Engineer: The target is a bacterial HTH ArsR-type domain-containing protein: MRLKHFNVSFGEQVFKALGDESRIRILNLLQKNKEMCISDIEQVLDFTQTKTSRHLIYLKNSGLVSFRRVDNWVYYFLRDETADLLNQVFNYLEKDDVLIKDQNTYLVLYSNRELAVNKLHNRKWVAAP

The starting design is an antibody Fv: VH: QVQLQESGPGLVKPSETLSLTCTVSGFSVKLDWLHWVRQAPGKGLEWLGVIFSKEIIYYNTPFTSRLTISVDTSKNQFSLKLSSVTAADTAVYYCAREEPHYFQHWGQGTLVTVSS VL: EIVLTQSPDFQSVTPKEKVTITCRASQSVGRNLHWYQQKPDQSPKLLIKHASTLQSGIPSRFSGSGSGTDFTLTINSLEAEDAATYYCQQDYFKSSTFGQGTKLEIK

Modelled complex:
């Protein structure tokens, strides 16, 4: 995706948002996994709900992420306008141990059916007697 | 046991709409990332798109104007519609279930021929 | 869009020999790179997930390695049943792509 309206003011907001380790960790997961609900971001990163919400609101207001509602779920995803920039950021960070561990944690938890989305799906599949 | 099975017409006329259904068992169509992939005769695999939870949908860029993926939860099915087809759309069409980022479960595939 | 380029496109191989197939991504995909085997008139079959993890039920002669942009599938003692077409696949960013395929034949 190519940038349509990237000026100095928007660029300043983007770079300020990238100036935080917690937000970089959130963006890394979203960049690698399409969309994630808030609860799974919390669980993978071991963040409190308050910390996760605060950073996601910051990222949304900075124009880096957006969200949609699906049933009772709120899913966050990267906006197309900055996707190329974030790809380059994460290419530079590709060998960082913290980011690698975060992604591996996601994959392990998903495979073990321990994420919130997995647990909700299990509850919906178990019909009441 | 997770199973996927494609069904639909094997012959479609040019300019018409190709319509396929994937019937699944062993899981709910609403609860997983579900993909369509195709393969023209003698050619490689081509990813078409994915749907999750009825409403989260991503299409491969060349197909965004022609492709629709949808879910029917009452029948535990998901579907593909490809409009304005040409001979270039002749392919074996597969449905597949994602398990974080890879496709472990595939349907058997169904050949759709676009011909006058 | 991330393009996956496999090499070679085609290889004729003697049984019992070691076979190496490469897949190069146009951008880093980390370890999000998976390998499939496809025989004529069959669905693709997963061999290797996440670059190097062998799928359950796949013979140990298959192995995968790499990360970032350069990946390798290795068959350490080719058997006649390994004649097939092999594909790499990534699922990075809101899309997935496949390599163009590598066809292996037995001499």
């Amino acid at each position: 995706m190519r940038l349509k309206h990237f000026n100095v003011s928007f660029g300043e907001q983007v770079f300020k948002a990238l100036g935080d380790e917690s937000r970089i960790r959130i963006l890394n997961l979203l960049q690698k996994n399409k969309e994630m609900c808030i609860s799974d971001i919390e669980q993978v990163l071991d963040f409190t709900q308050t910390k996760t919400s605060r950073h996601l609101i910051y990222l949304k207001n900075s124009g880096l992420v957006s969200f949609r509602r699906v049933d009772n779920w709120v899913y966050y995803f990267l906006r197309d306008e900055t996707a190329d920039l974030l790809n380059q950021v994460f290419n530079y960070l590709e060998k960082d141990d913290v980011l690698i561990k975060d992604q591996n944690t996601y994959l392990v938890l998903y495979s073990n059916r321990e994420l919130a989305v997995n647990k909700l799906h299990n509850r919906k599949w178990v019909a009441a007697p | 046991q997770v199973q996927l099975q494609e069904s639909g017409p094997g012959l479609v006329k040019p300019s018409e709409t190709l319509s396929l259904t994937c019937t699944v068992s062993g899981f709910s169509v609403k609860l997983d990332w579900l993909h369509w992939v195709r393969q023209a005769p003698g050619k490689g695999l081509e990813w078409l798109g994915v749907i999750f939870s009825k409403e989260i949908i991503y299409y491969n860029t060349p197909f965004t104007s022609r492709l629709t993926i949808s879910v029917d939860t009452s029948k535990n099915q998901f579907s593909l519609k490809l409009s304005s087809v040409t001979a270039a759309d002749t392919a074996v069409y597969y449905c597949a279930r994602e398990e974080p980022h890879y496709f472990q479960h595939w349907g058997q595939g169904t050949l759709v021929t676009v011909s006058s | 869009e991330i393009v996956l380029t496999q090499s070679p496109d085609f290889q004729s191989v003697t049984p019992k020999e070691k076979v190496t197939i490469t897949c190069r991504a146009s951008q880093s995909v980390g370890r999000n790179l998976h390998w499939y085997q496809q025989k004529p008139d069959q669905s693709p079959k997963l061999l290797i997930k996440h670059a190097s993890t062998l799928q359950s039920g796949i013979p140990s002669r298959f192995s995968g390695s790499g990360s970032g942009t350069d990946f390798t599938l290795t068959i350490n003692s080719l058997e006649a049943e390994d004649a097939a077409t092999y594909y790499c696949q990534q699922d990075y960013f809101k899309s997935s792509t496949f390599g163009q395929g590598t066809k292996l034949e037995i001499k």

How does it sit?

Analyst: Every structure and binding outcome here is computed, not measured. HC and LC mark heavy- and light-chain residues, numbered sequentially along each chain; unmarked residues are the target's. HC Glu98 and LC Asp91 form salt bridges with Lys34, beside HC His101 on Asn33. HC Pro100 lies against a helix, the second heavy-chain loop covers Glu35, Val70 and Tyr75, and the third light-chain loop reaches Gln31 and Asp80.

Engineer: True or false: HC Pro100→Asp strengthens binding.

Analyst: False; predicted binding gets far weaker. Proline rests against Leu107 and Tyr110, whereas the aspartate variant cannot be placed reliably. A charge probably suits this hydrophobic patch poorly.

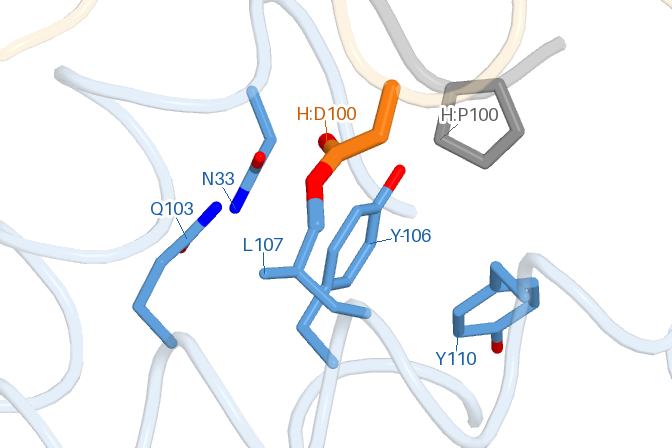
HC Pro100→Asp near Leu107 and Tyr110, with the old side chain gray, the new one orange and target residues blue. Throughout, dashed lines are the polar contacts of just the one model drawn; the text follows the consensus of the predictions, so the two can differ.

Engineer: Does HC Glu99→Tyr give the target a stronger partner than the running best?

Analyst: No, a weaker one is predicted. Glutamate pairs with Arg113, and with tyrosine the binding arrangement is uncertain. Losing that charge pair may be the cost.

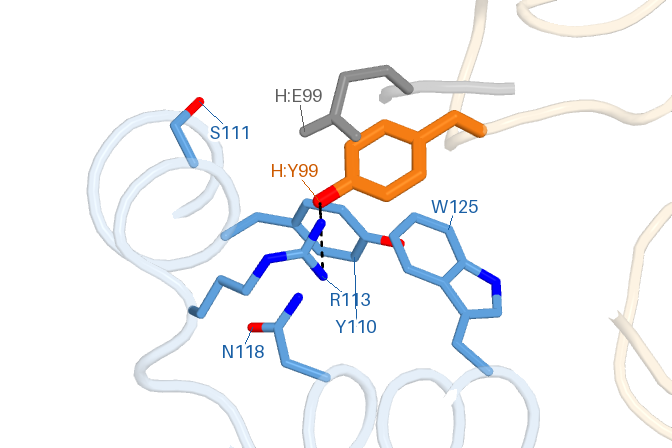
HC Glu99→Tyr near Tyr110, Ser111 and Arg113.

Engineer: What's the binding verdict on HC His101→Phe?

Analyst: Unfavorable: far weaker predicted binding. Histidine touches Asn33 and hydrogen-bonds to it. Phenylalanine keeps a ring but lacks the nitrogens for that bond, which may be why no convincing complex emerges.

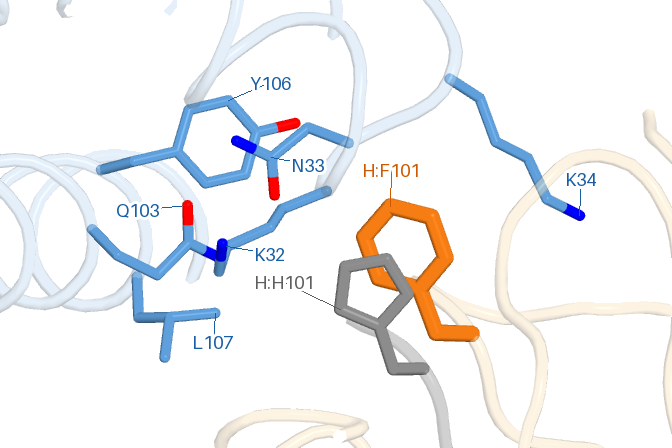
HC His101→Phe near Lys32, Asn33 and Lys34.

Engineer: True or false: LC Tyr92→Phe strengthens binding.

Analyst: True, modelled binding improves. The ring stays against Gln31 and Lys32, while the hydrogen bond to Gln31 disappears. Perhaps that bond does not repay the cost of stripping water from the hydroxyl. This variant becomes the running best.

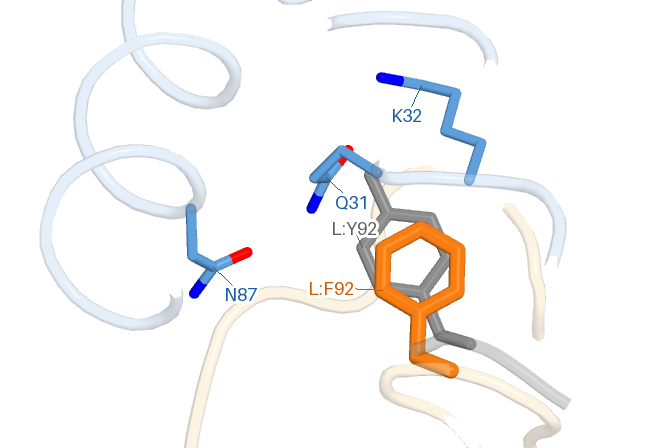
LC Tyr92→Phe near Gln31, Lys32 and Asn87.

Engineer: Does HC Arg97→Tyr make a stronger partner than that?

Analyst: No, a far weaker one is expected. The arginine sits near Arg113, so replacing it might relieve repulsion, yet the variant has no dependable placement. The contacts don't explain this loss.

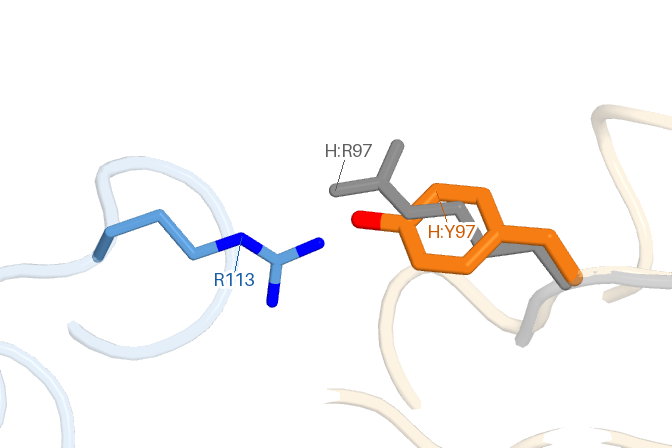
HC Arg97→Tyr near Arg113, with the variant overlaid on the earlier design's pose.

Engineer: What's the verdict on HC Tyr58→Phe?

Analyst: Unfavorable: weaker computed binding. Tyrosine hydrogen-bonds to Glu35; phenylalanine only leans on Lys34. Unlike the hydroxyl at LC position 92, this one has a charged partner, which may make it worth keeping.

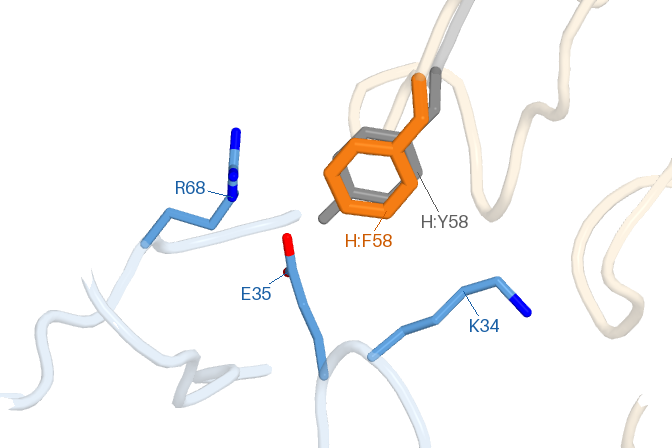
HC Tyr58→Phe near Lys34, Glu35 and Arg68.

Engineer: True or false: HC Asp32→Tyr strengthens binding.

Analyst: True, predicted binding improves, and the mutation is carried forward. A salt bridge with Arg113 gives way to ring packing against Tyr110 and Arg113. Nearby, backbone hydrogen bonds link HC Ser28 to Glu114 and HC Trp33 to Tyr110, HC Leu31 meets Glu114, and HC Arg97 no longer sits close to Arg113. The loop's broader fit seems to outweigh the lost charge pair.

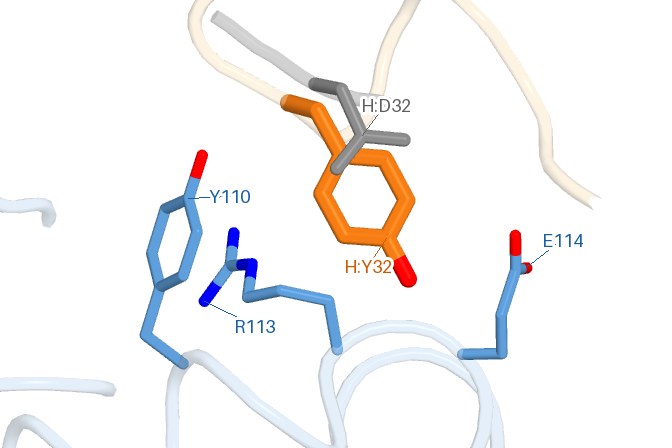
HC Asp32→Tyr near Tyr110, Arg113 and Glu114.

Engineer: Does HC His35→Tyr give the target a stronger partner than the running best?

Analyst: No, a weaker one, as modelled. Histidine makes no consistent target contact, while tyrosine hydrogen-bonds to Lys34 and LC Phe93 gains contact with Leu78. Those gains don't account for the result, though the larger ring might crowd the neighbors of Lys34.

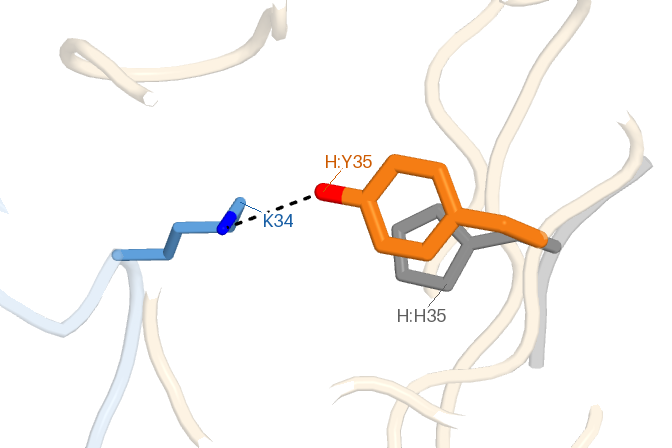
HC His35→Tyr near Lys34.

Engineer: What's the verdict on LC Arg31→Asn?

Analyst: Indifferent: no real change in predicted binding. Neither side chain engages the target consistently, so the running best keeps arginine.

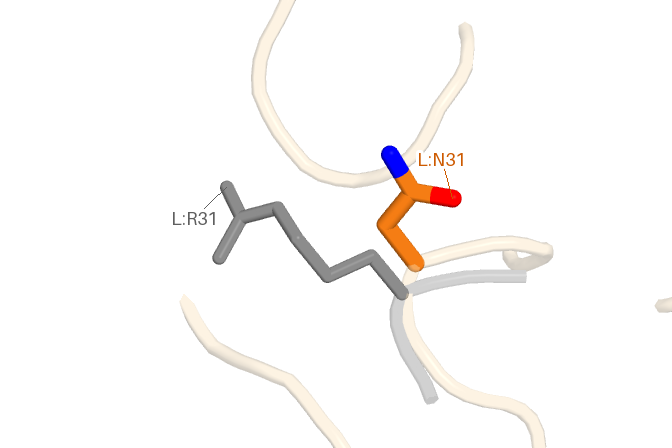
LC Arg31→Asn, with no target residue close enough to show.

Engineer: True or false: LC Lys94→Trp strengthens binding.

Analyst: False; computed binding gets weaker. Lysine forms a salt bridge with Asp80 and a hydrogen bond to the Leu78 backbone. Tryptophan instead lies against Lys34, Leu78 and Ala83, and that packing apparently cannot replace the polar links.

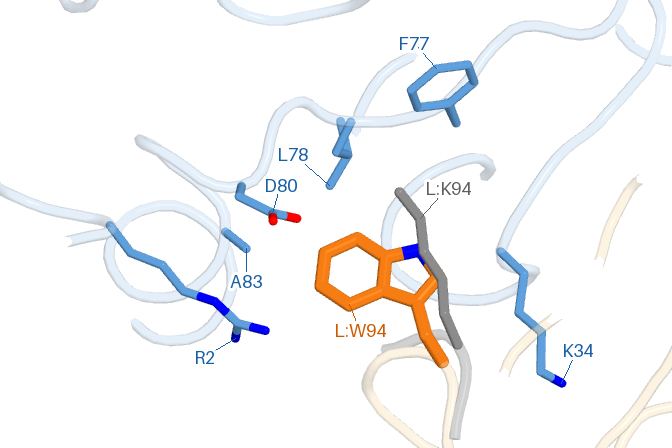
LC Lys94→Trp near Lys34, Leu78, Asp80 and Ala83.

Engineer: Does HC Tyr32→Arg make a stronger partner?

Analyst: No, an equivalent one is predicted, so tyrosine stays. Arginine keeps the contact with Tyr110 and trades packing against Arg113 for hydrogen bonds to the Tyr110 and Ser111 backbones. Both residues reach farther than aspartate, suggesting that reach along this helix matters more than pairing with its charge.

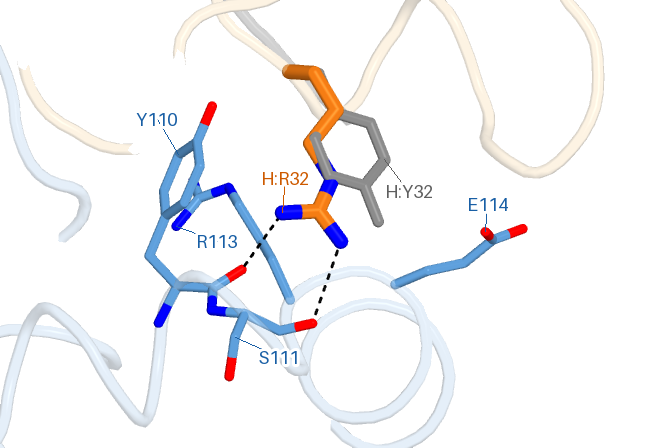
HC Tyr32→Arg near Tyr110, Ser111 and Arg113.

Engineer: What's the binding verdict on HC Pro100→Val?

Analyst: Favorable: stronger predicted binding, and this step sets the running best. Valine retains proline's contacts with Leu107 and Tyr110 and adds Tyr106. HC Tyr32 swaps contact with Tyr110 for Glu114, and the backbone hydrogen bonds of HC Ser28 and HC Trp33 disappear. Given how aspartate fares here, fuller nonpolar coverage of the patch plausibly outweighs those losses.

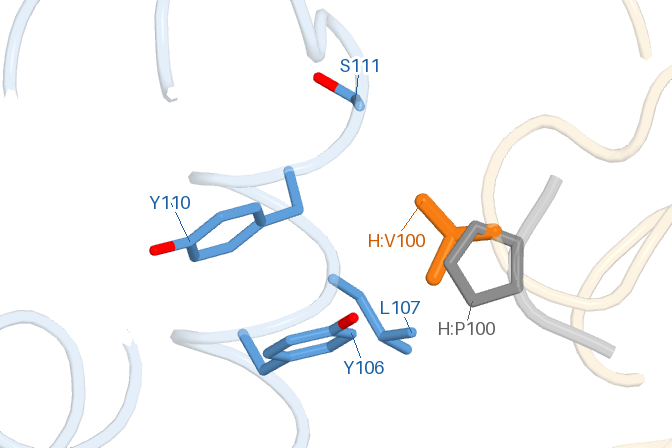
HC Pro100→Val near Tyr106, Leu107 and Tyr110.

Engineer: True or false: LC Asp91→Glu strengthens binding.

Analyst: False; modelled binding weakens. Glutamate keeps the salt bridge with Lys34 and also presses against it, while LC Phe93 picks up Leu78. However, LC Phe92 loses Lys32, and HC Lys54 loses its salt bridge with Asp71. The extra methylene may nudge the antibody out of alignment.

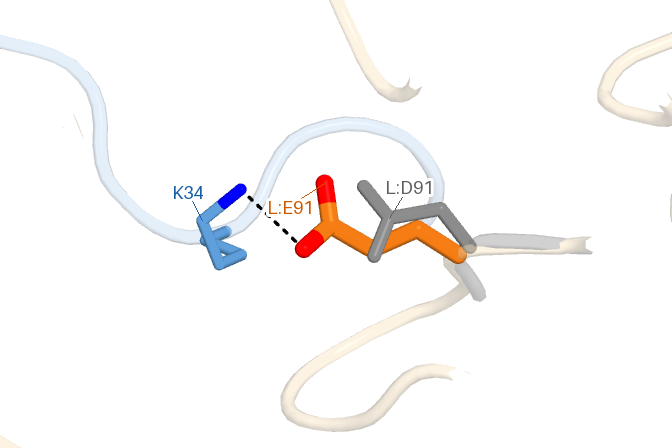
LC Asp91→Glu near Lys34.

Engineer: Does HC His101→Leu give the target a stronger partner?

Analyst: No, a far weaker one is predicted. In the running best, histidine nestles against Asn33 and hydrogen-bonds to both it and the Lys32 backbone. Leucine, like phenylalanine, leaves the complex poorly defined, suggesting that nonpolar bulk cannot stand in for those bonds.

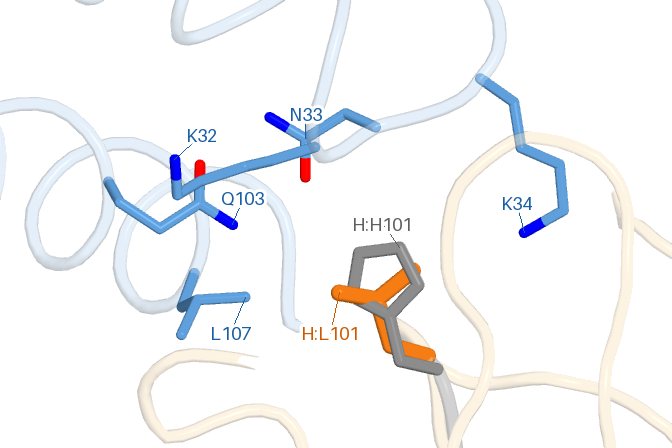
HC His101→Leu near Lys32, Asn33 and Lys34.

Engineer: Which design ranks highest overall?

Analyst: The one combining LC Tyr92→Phe, HC Asp32→Tyr and HC Pro100→Val. Its interface is modelled with confidence, and its predicted binding is far better than the starting design's: VH: QVQLQESGPGLVKPSETLSLTCTVSGFSVKLYWLHWVRQAPGKGLEWLGVIFSKEIIYYNTPFTSRLTISVDTSKNQFSLKLSSVTAADTAVYYCAREEVHYFQHWGQGTLVTVSS VL: EIVLTQSPDFQSVTPKEKVTITCRASQSVGRNLHWYQQKPDQSPKLLIKHASTLQSGIPSRFSGSGSGTDFTLTINSLEAEDAATYYCQQDFFKSSTFGQGTKLEIK

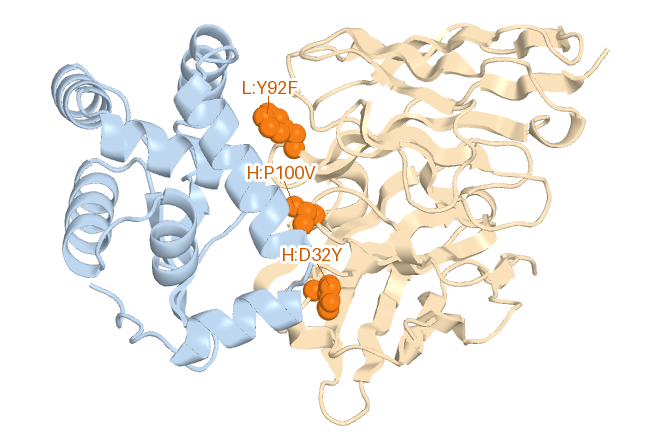
The whole final complex, with the target pale blue, the binder pale orange and side chains that differ from the start as orange spheres.

Engineer: What does this target want from a binder?

Analyst: The predictions favor precise polar partners from Lys32 to Glu35: HC His101 for Asn33 and the Lys32 backbone, HC Glu98 and the short LC Asp91 for Lys34, and the HC Tyr58 hydroxyl for Glu35. Farther out, they favor LC Lys94 beside Asp80.

For packing, they prefer valine at HC position 100 against Tyr106, Leu107 and Tyr110, a long side chain such as tyrosine or arginine at HC position 32, and phenylalanine at LC position 92 against Gln31 and Lys32.

They disfavor aspartate on the hydrophobic patch, nonpolar replacements for HC His101, a longer acid at LC position 91, tryptophan at LC position 94, and tyrosine in place of HC His35, HC Arg97 or HC Glu99. An added contact alone does not ensure stronger predicted binding, so each mutation needs judging across the whole interface.